Nanobody mutations against a VapC family toxin

A leucine on a helix of the target stands out at this site, with side chains from two nanobody loops gathered around it. The target is a VapC family toxin of a type II toxin-antitoxin system from Methylococcaceae.

Target sequence: MVVDSSILIALLLNETDADQYAQILLETDSLFISAVSVVEASMVIEYKKGNVGANKLDELLKLIAPVVIAFDQEQAQLARQAWRQFGKGRHPAKLNFGDCCSYAAARYTDQPLLFKGNDFNQTDIPSVLYHPSQAD

Starting nanobody: QVQLQESGGGLVQAGGSLRLSCAASGSTESFHNYGWYRQAPGKQRELVAVIFDDFKYYADSVKGRFTISRDNAKNTVYLQMDSLRPEDTAVYYCNAATNRGDRKNYWGQGTQVTVSS

Backbone model:
């Protein structure tokens, strides 16, 4: 699975369902994250919690040990396509820059995406928590 | 072949303490982290605690009451459970995970913990 930065932030801020997210991340056999999502999570948590937040993010990443996917030209094209199709101001999914990069990583790896909220539910990316076939 | 064996479960009164042990055997040198999970009757398995080197993570429901620790020389992980509550009644499972490319999770058979009011 690919994990979005929204999940890391939920864990670091102990938001609702944080323990469920931690369990999913620890139990999965294959865990990926976009390098862009690492930067996004770092910026968000350091703004909110300073160096304490940054240290906790580093510890979390060491614990869950994701494969960090370098952002390359193929993912740039996938993210650009995601923005054109689902982007903020263009579609009800309202994907922002970071969302498009998480979308790209999920398409690049052919993996479902673990995310908090509903933004990706209106996209064609398989969700870890919501089975698309059961949503009908 | 990897094997995880839990011990130390049993019946205890509310407010009491138990210490769970999990001995790992077989090809254990590739393990990245160890953890404890629990499953109450009719409920899904839930995370209790994880240890990675000196880093520890606890589920919100057990923070301040439970302590995870590890003895690397014995390939053994422990869960010290203090101030036990009836809600802690469950089968407790030891978990170990690898970090060599694809992450693999290994599970023990479980040990019953019963907390009477």
């Amino acid at each position: 699975m690919v994990v979005d930065s929204s999940i890391l932030i939920a864990l670091l801020l102990n938001e609702t369902d944080a323990d469920q997210y931690a369990q999913i991340l620890l139990e999965t056999d294959s865990l990926f994250i976009s390098a862009v999502s690492v930067v996004e999570a770092s910026m968000v948590i350091e703004y909110k919690k300073g160096n304490v937040g940054a240290n906790k993010l580093d510890e979390l990443l060491k614990l869950i040990a994701p494969v960090v996917i370098a952002f390359d030209q193929e993912q740039a094209q996938l993210a650009r396509q995601a923005w054109r199709q689902f982007g903020k101001g263009r579609h009800p999914a309202k994907l922002n820059f970071g969302d498009c990069c998480s979308y790209a990583a999920a398409r690049y790896t052919d993996q479902p995406l673990l995310f908090k909220g509903n933004d990706f539910n209106q996209t064609d990316i398989p969700s870890v928590l919501y089975h698309p076939s059961q949503a009908d | 072949q990897v094997q995880l064996q839990e011990s130390g479960g049993g019946l205890v009164q509310a407010g009491g303490s138990l210490r769970l042990s999990c001995a790992a055997s077989g090809s254990t040198e590739s393990f990245h982290n160890y953890g404890w999970y629990r499953q109450a009757p009719g409920k899904q398995r839930e995370l209790v605690a994880v240890i990675f080197d000196d880093f520890k993570y606890y589920a919100d429901s057990v923070k301040g009451r439970f302590t995870i620790s590890r003895d690397n020389a014995k390939n053994t992980v422990y869960l010290q459970m203090d101030s036990l509550r009836p809600e802690d009644t469950a089968v407790y499972y030891c978990n170990a995970a690898t970090n060599r490319g694809d992450r693999k999770n290994y599970w023990g058979q479980g040990t019953q913990v019963t907390v009477s009011s």

Every structure and outcome here is a computed prediction, untested by experiment. Numbering is sequential along each chain, with no antibody scheme applied. Each round mutates the baseline, the best design so far. At the start, the nanobody's CDR1 and CDR2 loops surround target L63, CDR3 follows target L26 to S30, and the framework lies against target Q23 and its neighbours.

Round 1. In CDR3, R103 hydrogen-bonds to the backbone of target L26, rests against target D29 and pairs backbones with it. What does R103N do? Result: It is predicted to diminish binding sharply, and no reliable pose emerges. Asparagine keeps a polar end but is much shorter and uncharged, so it probably cannot reproduce arginine's interactions.

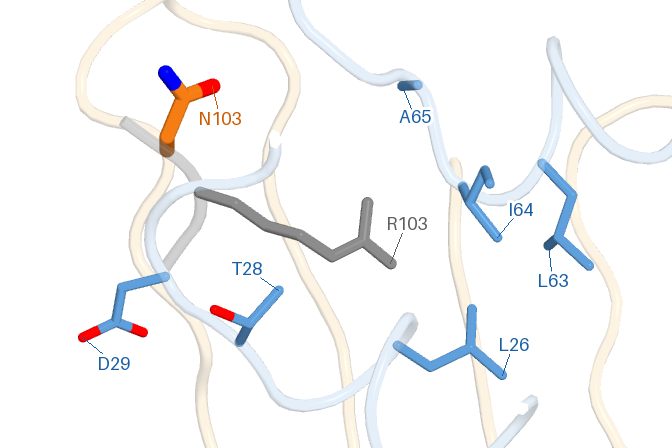
R103N on the superimposed designs, near target L26, D29 and L63, with the old side chain gray, the new one orange and target residues blue. Only one of the repeated predictions is pictured each time, with dashes for its possible hydrogen bonds; some don't hold up in repeat predictions, and the text doesn't count them.

Round 2. Nanobody E29, in CDR1, has no consistent target contact, and K104, in CDR3, only grazes target D29. How does E29I/K104R fare? Result: The pair is predicted to boost binding and becomes the baseline. Neither new residue touches the target steadily. Nanobody Y57 gains a hydrogen bond to the backbone of target D19 and R103 packs on target L26, while N105 and W107 lose contacts with target E27. Shedding a negative charge might suit this acidic surface, but neither mutation can be credited alone.

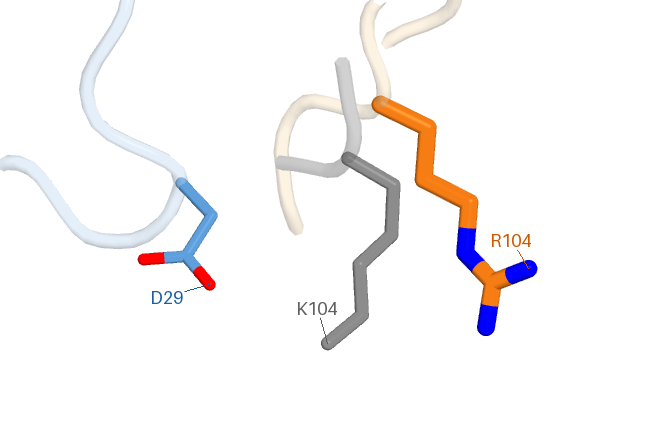
K104R beside target D29.

Round 3. R103 now packs on target L26, pairs backbones with target D29 and hydrogen-bonds to the backbone of target L63. What follows from R103V? Result: The change is predicted to diminish binding greatly, leaving no dependable pose. Valine offers a nonpolar surface, but likely lacks both the reach and the hydrogen-bond donors to link these parts of the target.

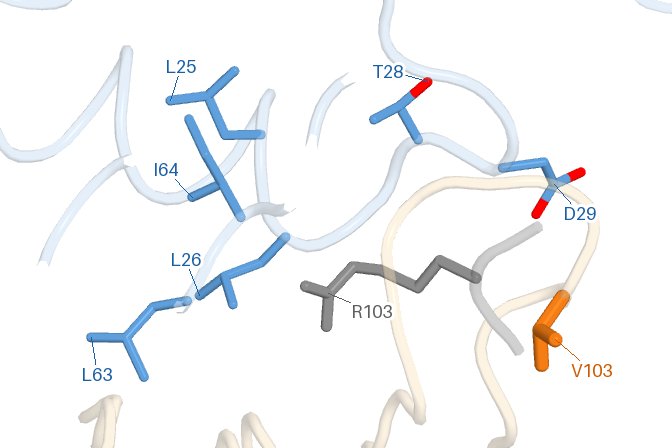
R103V among target L26, D29 and L63.

Round 4. F55, in CDR2, lies against target E59 and L63, while N105, in CDR3, hydrogen-bonds to the backbone of target L26. What is the effect of F55W/N105D? Result: Together they are predicted to diminish binding, and the nanobody adopts a different pose. W55 packs on target L11, A18, A22 and L60 and hydrogen-bonds to the L11 backbone. D105 forms a salt bridge with target K62. These contacts apparently fail to make up for the original arrangement, though either mutation could drive the move.

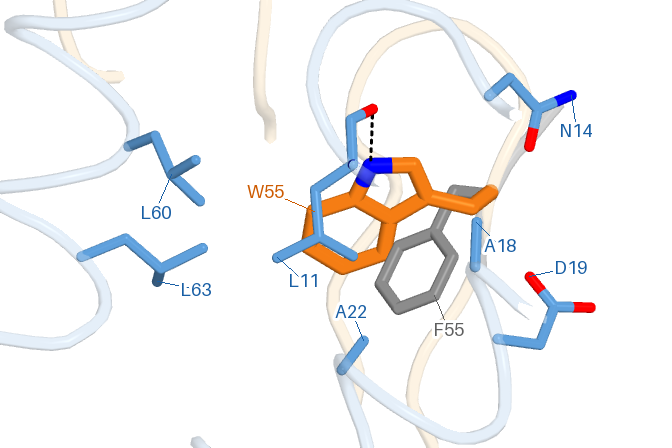
F55W on the superimposed designs, with target L11, A18, A22 and L60.

Round 5. With F55 against target E59 and L63, what does F55V do alone? Result: Predicted binding is essentially unchanged, and the baseline stays. V55 packs on the same two residues, while nearby nanobody residues trade a few contacts. A small branched side chain seems to cover enough of this patch, suggesting that the aromatic ring is dispensable.

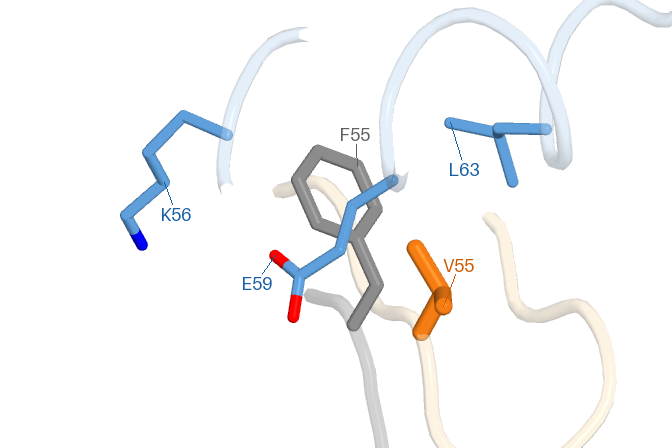
F55V beside target E59 and L63.

Round 6. N33, in CDR1, rests on target L63, and N99, in CDR3, brushes target A65. What comes of N33I/N99W? Result: A steep loss of binding is predicted, with no trustworthy pose. Both small polar residues become hydrophobic, and one grows much larger. Crowding or altered loop shape is plausible, but the two effects cannot be separated.

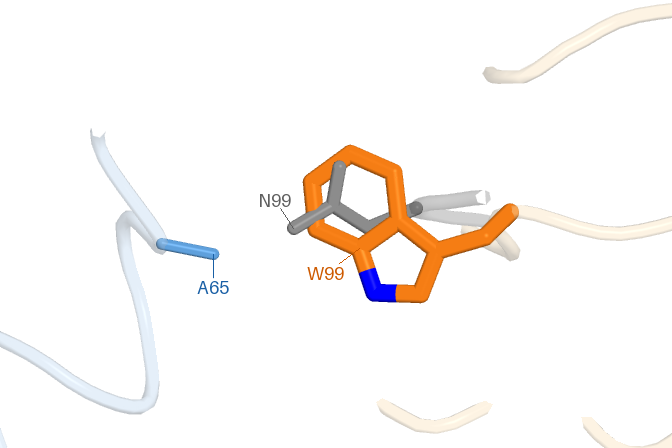
N99W on the superimposed designs, near target A65.

Round 7. H32, in CDR1, hydrogen-bonds to the backbone of target K62 and L63, and N99 lightly touches target A65. How does H32L/N99K compare with the baseline? Result: It is predicted to diminish binding severely, and the complex has no convincing pose. Leucine's side chain cannot make histidine's hydrogen bonds, which is one likely cost, although the lysine may contribute too.

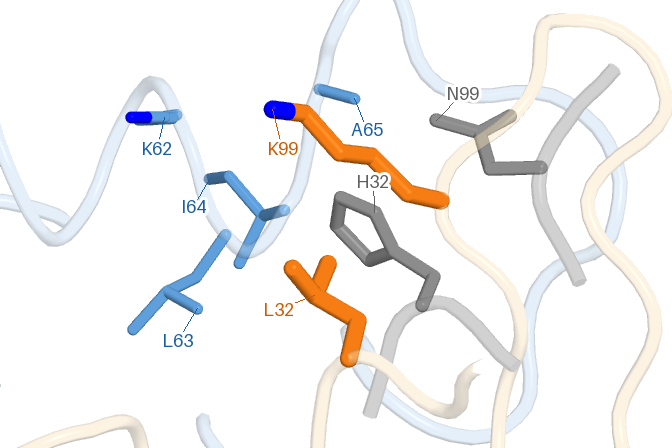
H32L/N99K near target K62, L63 and A65.

Round 8. Y57, in CDR2, packs on target L11 and A22 and hydrogen-bonds to both the side chain and backbone of target D19. What happens with Y57Q? Result: This single mutation is predicted to diminish binding dramatically, and no reliable pose remains. Glutamine can form hydrogen bonds, but tyrosine probably suits the spot because its ring covers nonpolar surface while holding a hydroxyl in place.

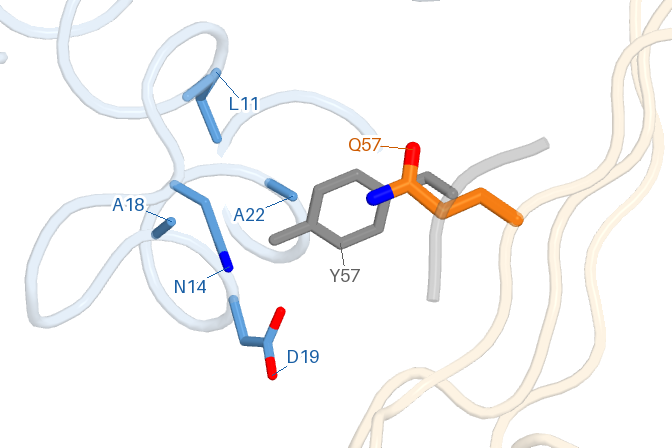
Y57Q among target L11, D19 and A22.

Round 9. In CDR2, F55 contacts target E59 and L63, and Y58 just reaches target D19. Where does F55L/Y58F lead? Result: The combination is predicted to diminish binding. L55 packs on target E59 and K62, and F58 still grazes target D19. Nanobody N33 and V50 lose their packing on target L63, and Y57 loses its bond to the D19 backbone. Thinner coverage of L63 may explain the decline. Since valine is tolerated at 55, losing that ring is an unlikely explanation by itself.

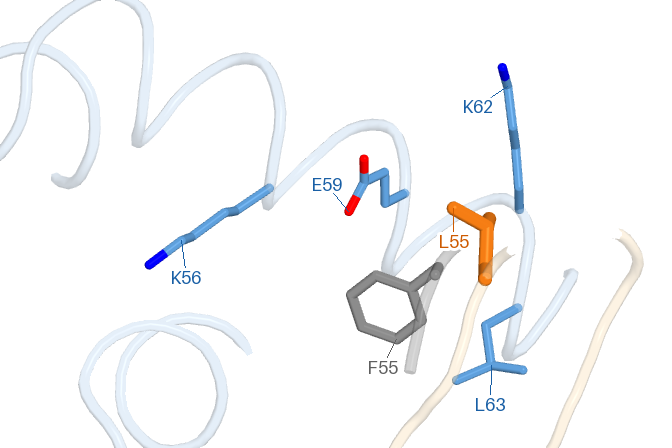
F55L near target E59, K62 and L63.

Round 10. F52, in CDR2, packs on target K62 and L63, while N99 has only slight contact with target A65. What does F52W/N99G bring? Result: It is predicted to diminish binding heavily, and the pose shifts. W52 packs on target L60 and L63, and G99 makes no steady contact. Nanobody Y57 and R103 lose their bonds to the backbones of target D19 and L63, respectively. The larger ring may displace the nanobody, or glycine may loosen CDR3.

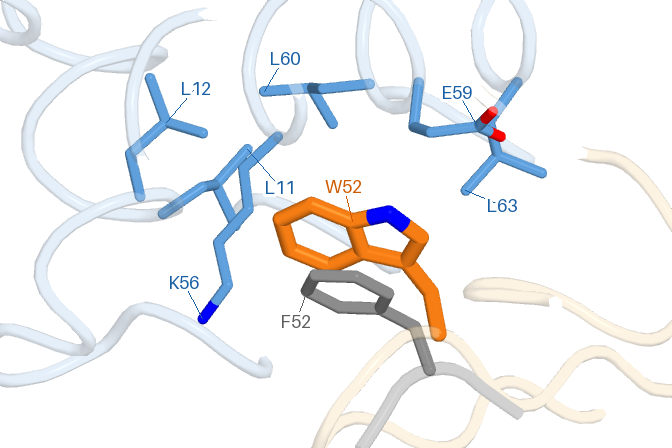
F52W on the superimposed designs, near target E59, L60 and L63.

Round 11. V50, in CDR2, touches both target L26 and L63, and F55 touches target E59 and L63. How does V50P/F55H turn out? Result: Predicted binding drops drastically, with no credible pose. Proline removes a backbone hydrogen-bond donor and could distort the strand, while histidine brings polarity to a contact with leucine. Either could be responsible.

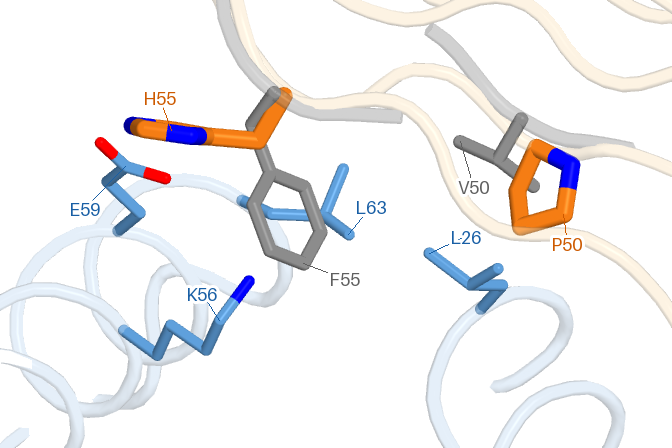
V50P/F55H on the superimposed designs, with target L26, E59 and L63.

Round 12. F52 lays its ring against target K62 and L63. What is the outcome of F52G? Result: Removing the side chain is predicted to diminish binding. G52 hardly reaches target L63, and nanobody R103 and N105 each lose a contact with target L26, though N33 and W107 gain contacts. The ring probably supplies nonpolar packing that helps seat the rest of the interface.

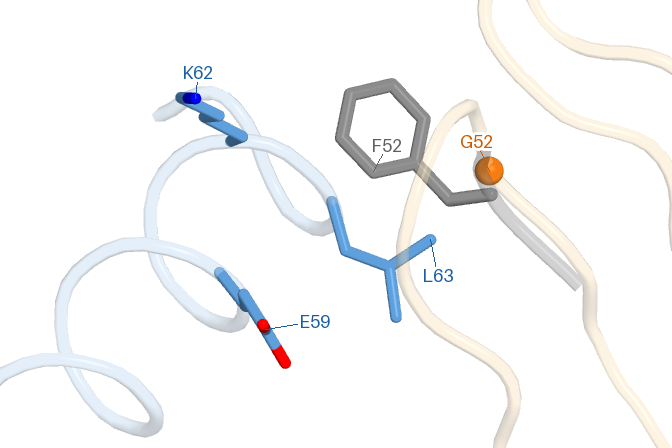
F52G beside target K62 and L63.

Round 13. R103 connects target L26, D29 and L63. What does R103E change? Result: The charge reversal is predicted to diminish binding profoundly, and no reliable pose is found. Glutamate cannot donate a side-chain hydrogen bond to a backbone carbonyl and may be repelled by target D29. Neutral asparagine and valine also fare badly, so the shared cause is more likely the loss of arginine's long, positively charged donor.

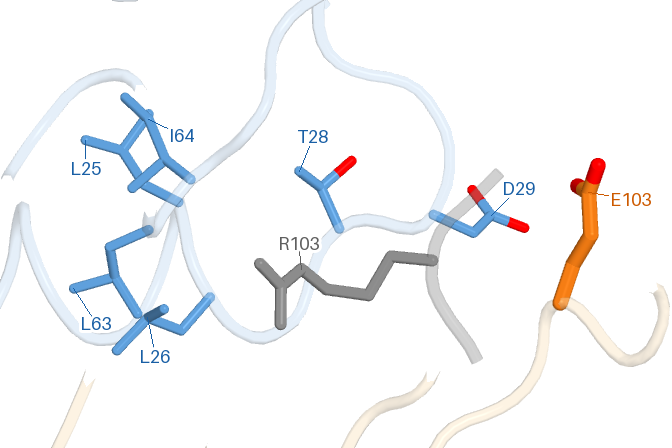
R103E on the superimposed designs, among target L26, D29 and L63.

Round 14. D102, in CDR3, makes only glancing contact with target D29 in the baseline. How does D102V perform? Result: Valine is predicted to boost binding, and the mutation joins the baseline. V102 packs on target D29. The change likely removes repulsion between two acidic side chains while adding a compact surface for contact.

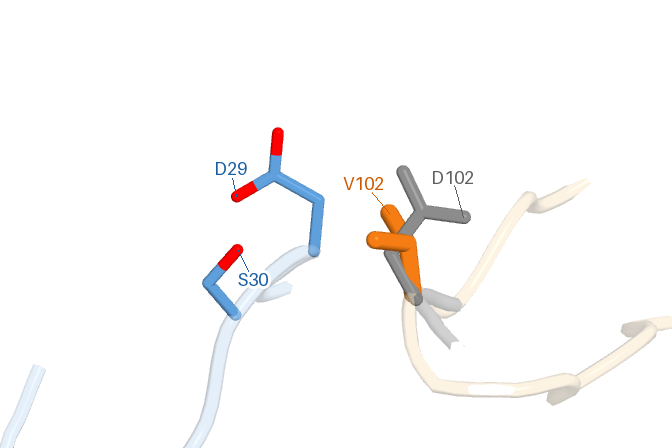
D102V near target D29 and S30.

Round 15. Nanobody S30 and F31, both in CDR1, make no steady contact with the target. What follows from S30I/F31P? Result: The pair is predicted to diminish binding. Neither new residue engages the target, so contacts do not explain the result. Proline might reshape the loop just before nanobody H32 and N33, but that is conjecture.

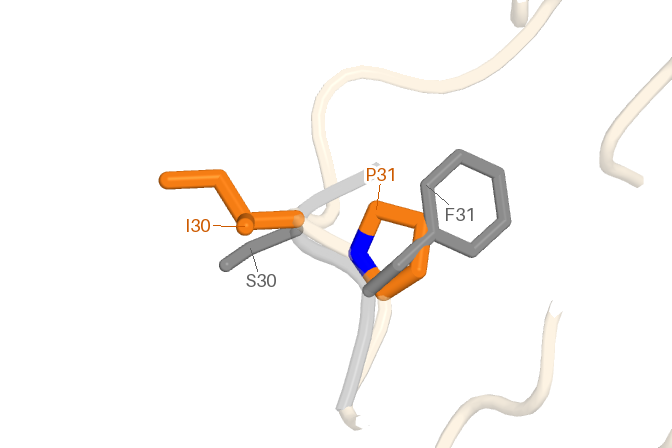
S30I/F31P, with no target residue close enough to draw.

Round 16. N33, in CDR1, packs on target L63, and A59, in CDR2, skims target D19. What does N33M/A59L do? Result: These mutations are predicted to diminish binding substantially. M33 still packs on target L63, and L59 has no steady contact. Despite gains elsewhere, nanobody L47, V50 and F55 lose packing on target A22, L63 and E59, respectively. One or both larger side chains may unsettle the fit.

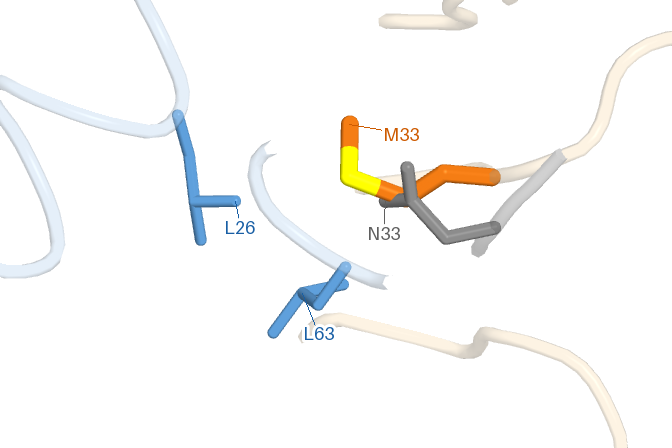
N33M beside target L26 and L63.

The best design overall carries E29I/K104R from round 2 and D102V from round 14. It is predicted to bind far better than the starting nanobody, and its interface is modelled with confidence.

Final nanobody: QVQLQESGGGLVQAGGSLRLSCAASGSTISFHNYGWYRQAPGKQRELVAVIFDDFKYYADSVKGRFTISRDNAKNTVYLQMDSLRPEDTAVYYCNAATNRGVRRNYWGQGTQVTVSS

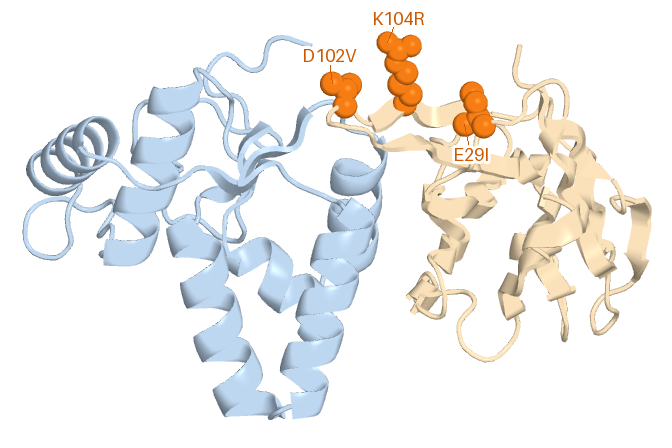
The final complex, with the target pale blue, the nanobody pale orange and side chains that differ from the start as orange spheres.

For this target, the predictions favor close packing around its L63 and L26, with hydrogen bonds to nearby backbone. The clearest nanobody requirements are arginine at 103, whose long side chain spans that region, and tyrosine at 57, which covers target L11 and A22 while bonding to D19. A phenyl ring at 52 is preferred to an empty space against target K62 and L63. Position 55 accepts phenylalanine or valine, and 102 does better with valine than with aspartate beside target D29.

Nanobody H32, N33, V50 and N105 complete this patch, while framework Y37, R45 and L47 meet target Q23. Keeping the loop residues, along with N99, is the cautious choice, although they change only in paired mutations. I29 and R104 are likewise supported only as a pair. The predictions argue against shortening R103 or Y57, removing the ring at 52 and placing acids near target D29. They also give no encouragement to tryptophan or proline at the loop positions tried.